# A nanobody against a DUF3024 domain-containing protein

The nanobody covers a largely nonpolar surface of its target, a DUF3024 domain-containing protein, where several strands and their loops meet a helix and the C-terminal tail. All structures and binding outcomes here are computed rather than measured.

Target sequence: MAPWVYDPQSGGVKIPPRIFDEICKKAEIFASSRAWYPKTQLKLRFKSQFCYVDTFEEGDLRLMPLCRLRHFNQERWSFAVFTYGNERYEPCWFPDGKSEGTLEAALEVCEQFIV

Starting nanobody: QVKLQESGGGLVQPGGSLRLSCASSVPISSLLIMGWYRQAPGKQRELVAGINPAGRTKYADSVKGRFTISRDDAKNTVFLQMNSLTTEDTAVYYCNARGLDGYRPLDYWGQGTQVTVSS

Backbone model:
């Protein structure tokens, strides 16, 4: 069965390894201002055009998936939220209805799902 | 549409206990977060406790050690066990769920259940 109804931006552009640290720093700066930090922290993983964002807590060795970011350039990302019931990343819109936005705007939507 | 129905509220003496239930019209495994908020007269609604499908929990500082959130996926129900109640816990308690619907995050709220702690 093909449950995919909306494909906000297939493709994307491979994330150059030289910018991984900058992306991690942006995510850490974002997280450091949030009420769930530092009890919950973000861990980023990179694969081709994707940046996977997981959460972890001190004293808990498990990484729990939060979202997957799709890279077009440093100012343009789309994203998908991990859904536990379906165990998959499902596309999600930004609040203005657009399929692309900043990394921080995507994290701001996804943080609604941090416990 | 996700519908949430709270039950278990009522009048209880200080030091007593209550167990709130929140039944969901959909499998709770399909919801990204469920939790409880409360609102006392003249105050803003505040988070009490939250739980995700993986069993991670979050508690307001004012209830840690006294309240326990849990879930029963087979019953599509989330619970709030409230122990050692004080008059400061008097409020309407609301069940909340957050999920995705049509590629958008959505909040769903129950109608609330009154908890009154008085001697």
């Amino acid at each position: 069965m093909a449950p995919w109804v909306y494909d906000p931006q297939s493709g994307g552009v491979k994330i150059p390894p030289r910018i991984f640290d900058e992306i991690c720093k942006k995510a850490e700066i974002f997280a450091s201002s949030r009420a769930w930090y530092p009890k919950t922290q973000l861990k980023l993983r990179f694969k081709s055009q994707f940046c996977y964002v997981d959460t972890f807590e001190e004293g808990d060795l498990r990484l729990m998936p939060l979202c997957r970011l799709r890279h077009f350039n440093q100012e343009r990302w789309s994203f998908a939220v991990f859904t536990y019931g379906n165990e998959r990343y499902e596309p999600c819109w930004f609040p203005d209805g657009k399929s692309e936005g900043t990394l921080e705007a995507a994290l701001e939507v996804c943080e609604q799902f941090i416990v | 549409q996700v519908k949430l129905q709270e039950s278990g509220g009522g009048l209880v003496q200080p030091g007593g206990s209550l167990r709130l239930s929140c039944a969901s019209s959909v499998p709770i495994s399909s919801l990204l977060i469920m939790g409880w908020y409360r609102q006392a007269p003249g105050k803003q609604r505040e988070l009490v406790a939250g739980i995700n499908p993986a069993g991670r929990t979050k508690y307001a500082d004012s209830v840690k050690g006294r309240f326990t959130i849990s879930r029963d996926d087979a019953k599509n129900t989330v619970f709030l066990q409230m122990n050692s109640l004080t008059t400061e816990d008097t409020a309407v308690y609301y069940c909340n769920a957050r999920g995705l619907d049509g590629y958008r995050p959505l909040d769903y709220w129950g109608q609330g259940t009154q908890v009154t702690v008085s001697s």

Numbering runs sequentially along each chain, without an antibody scheme. Each candidate is made from, and compared with, the best design so far, called the parent. Replacements are always in the binder, whose binding loops are CDR1, CDR2 and CDR3.

## Around target M64 and V115

The first candidate is A54->P, and the prediction is that it enhances binding. In CDR2, alanine touches target M64, while proline reaches target Y84 too, and binder R56 gains a salt bridge to target E57. The ring plausibly adds nonpolar surface while stiffening the loop. This candidate becomes the parent.

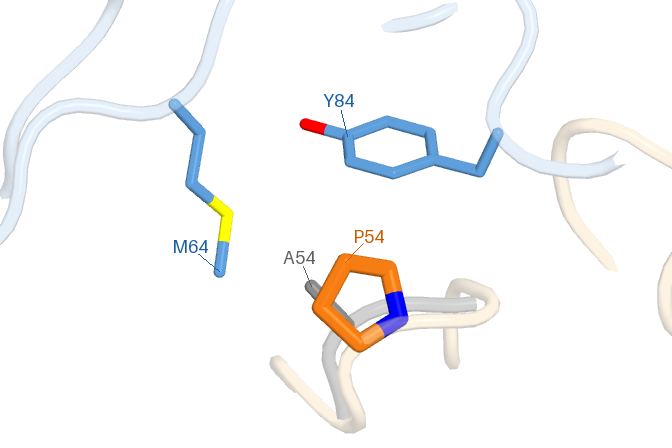
A54->P beside target M64 and Y84, with the old side chain gray, the new one orange and target residues blue. Throughout, dashed lines are the polar contacts of just the one model drawn; the text goes by what most predictions agree on, which may be fewer bonds.

Versus the parent, I33->D + R56->I is predicted to bind far worse. In the parent, I33 of CDR1 rests on target V115, while R56 of CDR2 lies against target M64, pairs with E57 and hydrogen-bonds to the R62 backbone. The candidate cannot be placed reliably on the target. A charge beside valine and the loss of arginine's polar bonds could each be responsible.

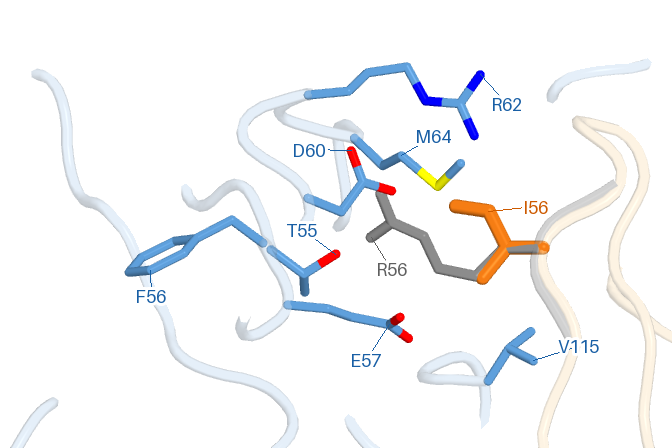
R56->I laid onto the parent's pose, near target T55, E57, D60, R62, M64 and V115.

## The patch around target C92 and F113

Set against the parent, L100->F has inferior predicted binding. This CDR3 position keeps target E90 and C92 and adds V81, but binder Y103 loses target P91 and binder P105 loses target C92. The larger ring may displace the rest of the loop.

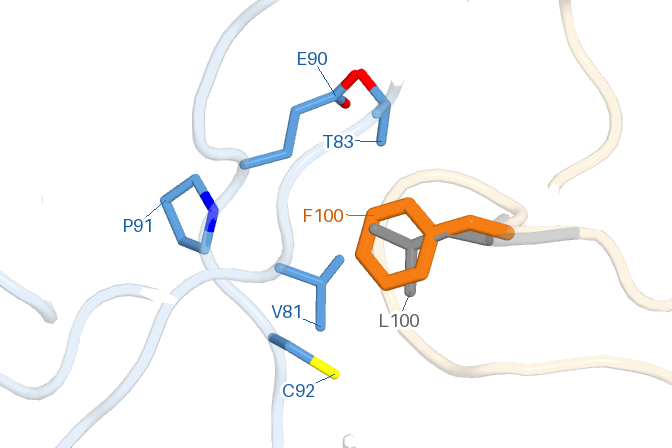
L100->F among target V81, T83, E90, P91 and C92.

Next is L32->I + D107->E, which is predicted to enhance binding. In CDR1, isoleucine keeps target F113 but gives up T83, and binder P105 loses target V109. Position 107, in CDR3, makes no lasting contact before or after. The contacts do not explain the gain, and both replacements are carried forward.

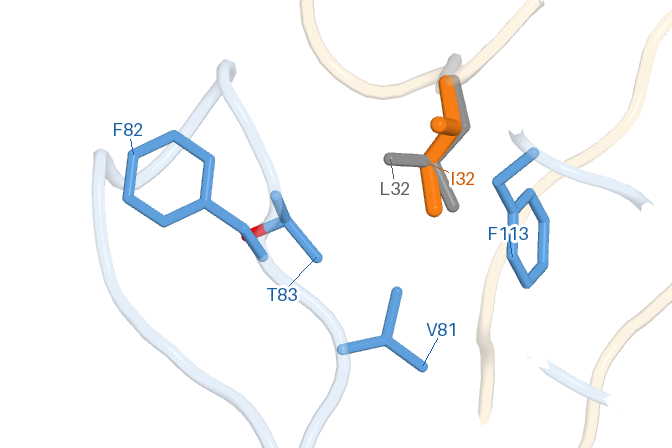
L32->I near target V81, F82, T83 and F113.

## CDR3 alongside target W93

Compared with the new parent, Y103->G is expected to bind equally well. Tyrosine lies against target P8, P91 and W93, whereas glycine keeps only the backbone-to-backbone hydrogen bond with W93. Binder L100 gains target T83, and binder R56 loses its salt bridge. The ring seems dispensable, but a tie leaves the parent in place.

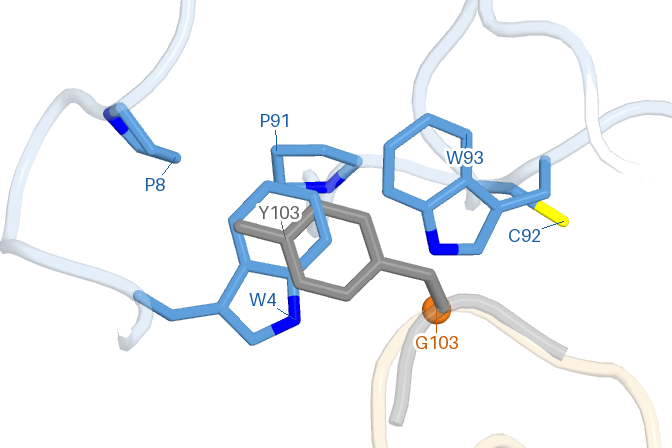
Y103->G with target W4, P8, P91, C92 and W93.

When Y103->F is set against the parent, its computed binding is indistinguishable. Without the hydroxyl, the ring trades target P8 for V5, while keeping P91, W93 and the backbone bond.

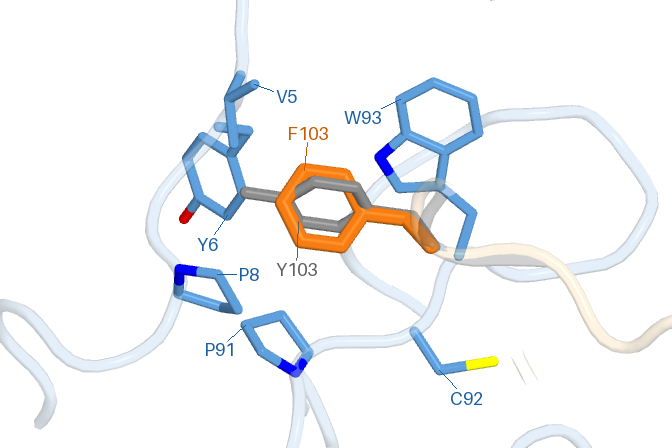
Y103->F with target V5, P8, P91 and W93.

For Y103->M, the prediction is little change in binding. Flexible methionine retains tyrosine's partners and adds target C92, which binder L100 loses. Binder P54 gains a backbone hydrogen bond to target R62, and binder P105 loses target Q112. These shifts may offset one another.

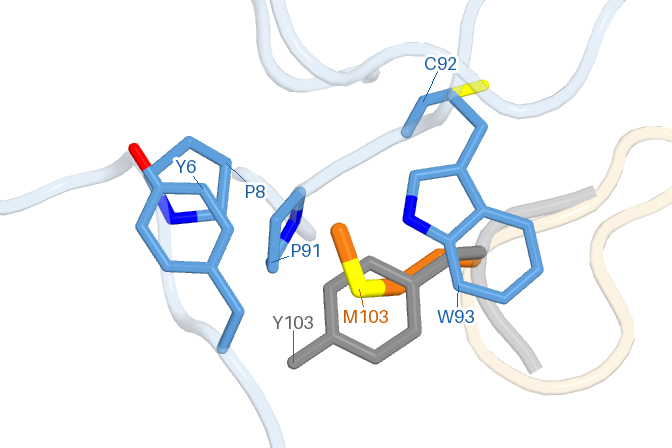
Y103->M beside target P8, P91, C92 and W93.

Versus the parent, I32->P + G102->A + Y103->L binds far worse in the model. Proline still touches target F113, and leucine keeps target P91, W93 and the backbone bond, though not P8. Alanine loses glycine's glancing contact with target W93. Such modest changes do not explain so large a drop. Introducing proline or removing glycine may strain a loop, but no replacement is isolated here.

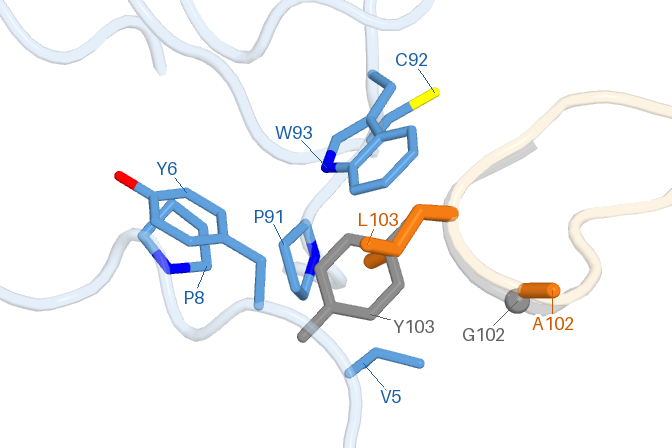
G102->A + Y103->L near target P8, P91, C92 and W93.

The Y103->I candidate is compared with the parent, and its predicted binding is inferior. Isoleucine keeps target P91, W93 and the backbone bond but loses P8, and binder L100 loses target C92. Both losses also occur in tied candidates, so a likelier cause is that isoleucine, which branches right beside the backbone, fits this stretch of loop poorly.

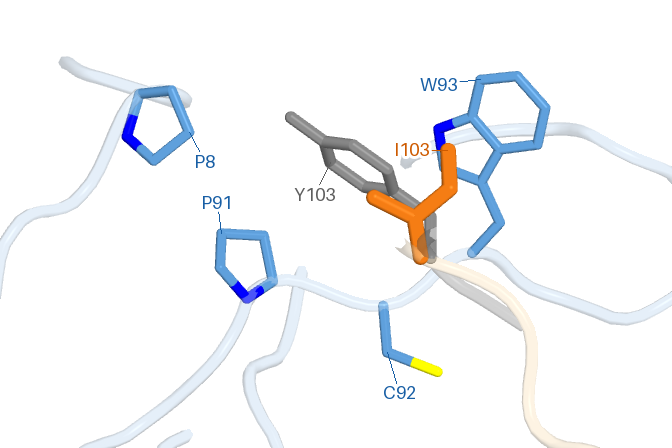
Y103->I beside target P8, P91, C92 and W93.

With Y103->R, the computed call is essentially unchanged binding. Arginine trades target P8 for C92 and keeps P91, W93 and the backbone bond, while binder P105 loses target Q112. Its long nonpolar stem may stand in for the ring.

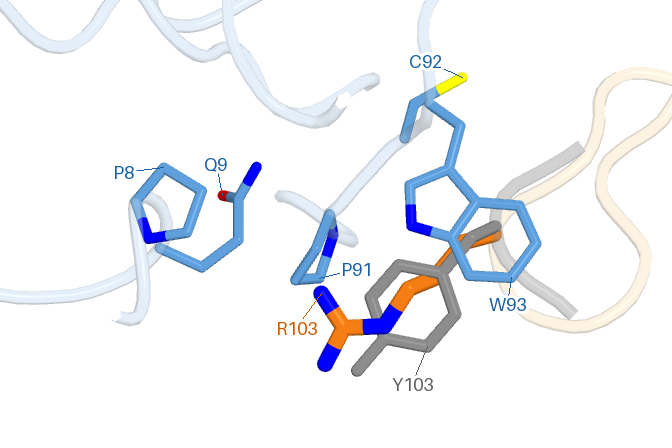
Y103->R with target P8, Q9, P91, C92 and W93.

## The target's C-terminal end and the W93 loop

Relative to the parent, I33->V + M34->S + Y103->G is predicted to bind about as well. Valine keeps target F113 and V115 but no longer reaches I114. Neighboring binder position 34 has no stable contact either way, and glycine again keeps just the backbone bond. Binder I32, R98 and L100 gain packing against target Y84, Q112 and T83 respectively, perhaps compensating for the smaller side chains.

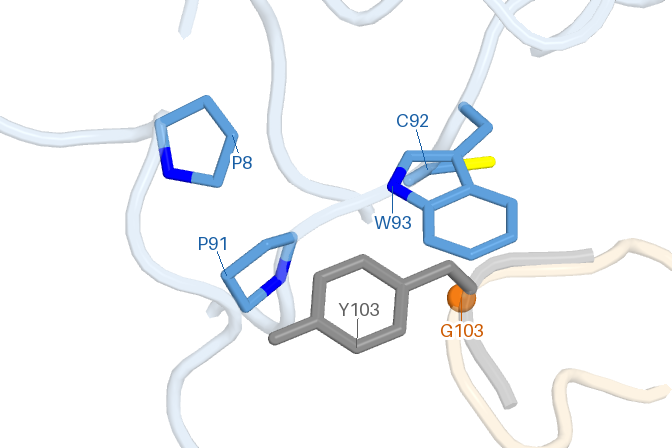
Y103->G beside target P8, P91, C92 and W93.

Set against the parent, G50->L + Y103->W is indistinguishable in modelled binding. In CDR2, leucine settles against target V115, which glycine only grazes. Tryptophan swaps target P8 for Q9 and retains P91, W93 and the backbone bond. The added bulk brings no evident benefit.

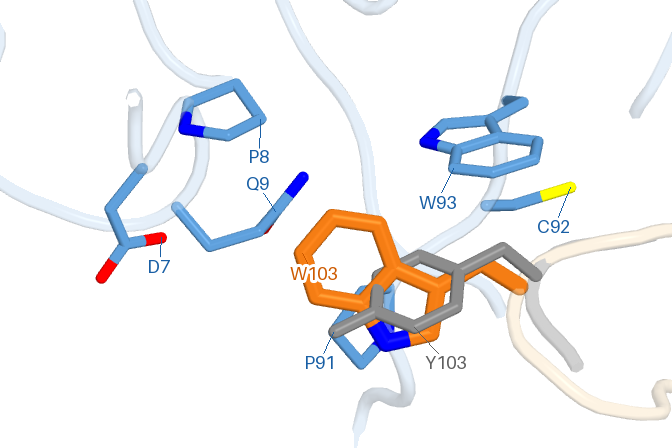
Y103->W near target P8, Q9, P91 and W93.

For G50->N + Y103->N, the prediction is no real effect on binding. Binder N50 meets target V115, while N103 keeps its W93 contacts and hydrogen-bonds to the target P91 backbone. Binder D61 gains a salt bridge with target K39. Possibly balancing this, binder R56 loses its hydrogen bond to target T55, and binder R104 leaves target W93.

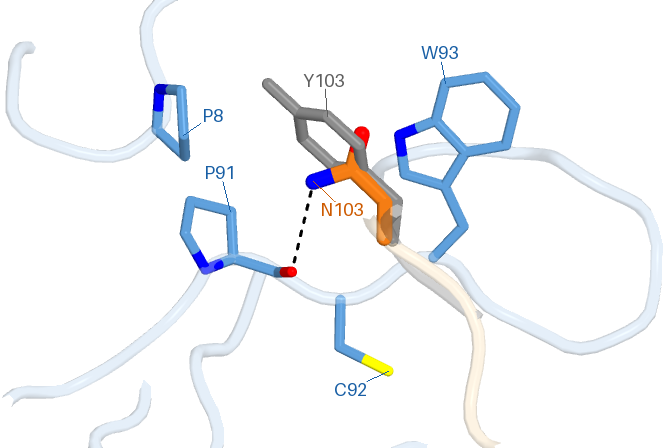
Y103->N with target P8, P91, C92 and W93.

Versus the parent, I33->V + R98->K + Y103->G is predicted to bind better. In CDR3, arginine hydrogen-bonds to the target Q112 backbone and touches F113, whereas lysine lies against both. Valine again drops target I114, and glycine keeps only its backbone bond. Binder K58 gains a hydrogen bond to the target I114 backbone, while binder R56 loses its salt bridge to target E57. Because I33->V + Y103->G ties when combined with M34->S, lysine is a plausible contributor, though it is never tested alone. All three replacements enter the parent.

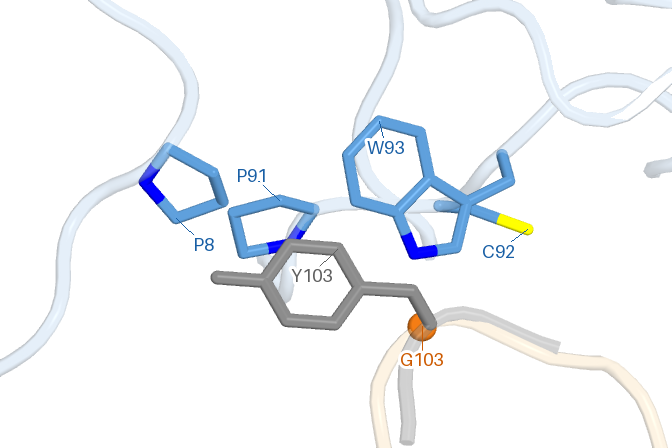
Y103->G near target P8, P91, C92 and W93.

## The stretch from target Y84 to W93

Set against this parent, P54->Y shows indistinguishable predicted binding. Tyrosine keeps target M64 and Y84, adds F82 and E87, and hydrogen-bonds to E87. Binder N52 also gains a hydrogen bond to target Y84. The extra contacts may merely repay the loss of proline's rigidity, and proline stays.

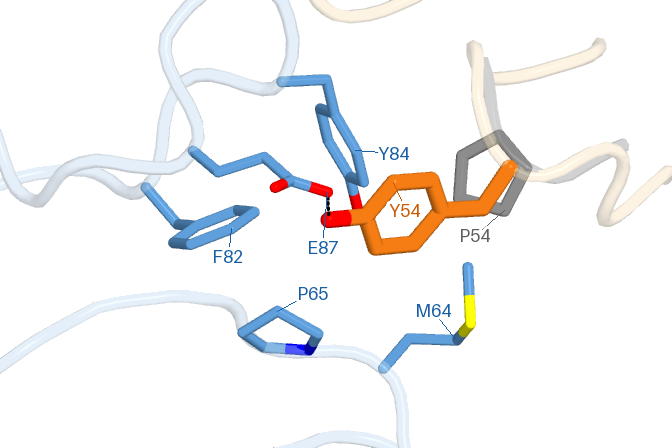
P54->Y among target M64, P65, F82, Y84 and E87.

Turning to S29->D + T57->V, the model leaves binding about the same. Position 29 in CDR1 bonds to target G85 backbone to backbone, which aspartate does as serine did. Position 57 in CDR2 only brushes target E57 and V115 with either side chain.

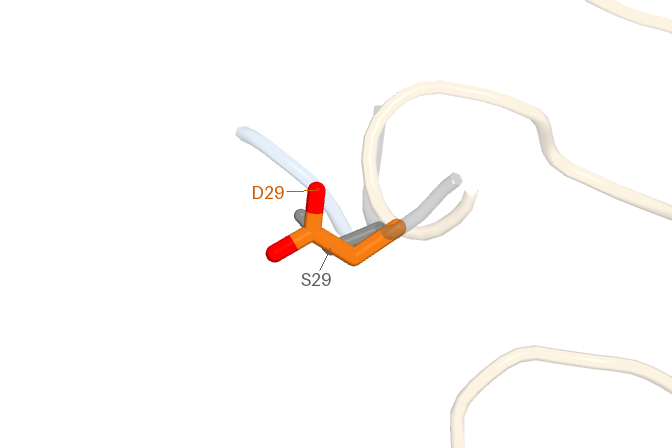
S29->D, with no target residue close enough to be drawn.

Compared with the parent, S29->T + G103->N is expected to bind equally well. Threonine preserves the backbone bond to target G85. Asparagine keeps the one to target W93, adds packing against P91 and W93, and hydrogen-bonds to the P91 backbone. Side-chain contacts here again seem to add little, and the parent stands.

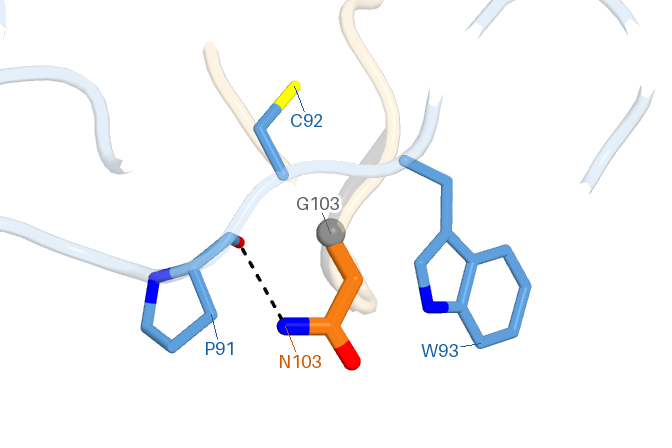
G103->N beside target P91, C92 and W93.

## The interface as a whole

The best design carries L32->I + I33->V + A54->P + R98->K + Y103->G + D107->E. It is predicted to bind far better than the starting nanobody, and its interface is modelled with confidence.

Final nanobody: QVKLQESGGGLVQPGGSLRLSCASSVPISSLIVMGWYRQAPGKQRELVAGINPPGRTKYADSVKGRFTISRDDAKNTVFLQMNSLTTEDTAVYYCNAKGLDGGRPLEYWGQGTQVTVSS

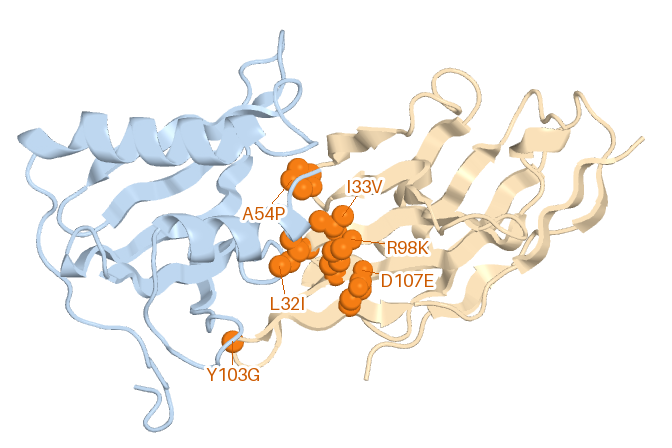
The final complex, with the target pale blue, the binder pale orange and side chains that differ from the start as orange spheres.

The predictions favor compact nonpolar side chains over the target's hydrophobic patches: binder I32 and V33 over target F113 and V115, and binder P54 on target M64 and Y84. Of the retained replacements, only that proline is shown to help by itself. Beside target C92, binder position 100 does better with leucine than phenylalanine. Long basic side chains complete the interface, with binder K98 against target Q112 and F113, binder K58 bonded to target I114, and binder R56 bonded to target T55 and R62.

Binder positions 29 and 103 appear to work mainly through backbone hydrogen bonds to target G85 and W93, and they accept varied side chains. Even so, the predictions argue against isoleucine at 103, and strongly against the combinations I33->D + R56->I and I32->P + G102->A + Y103->L. They favor preserving the nonpolar cover and its hydrogen bonds over adding bulk simply to gain contacts.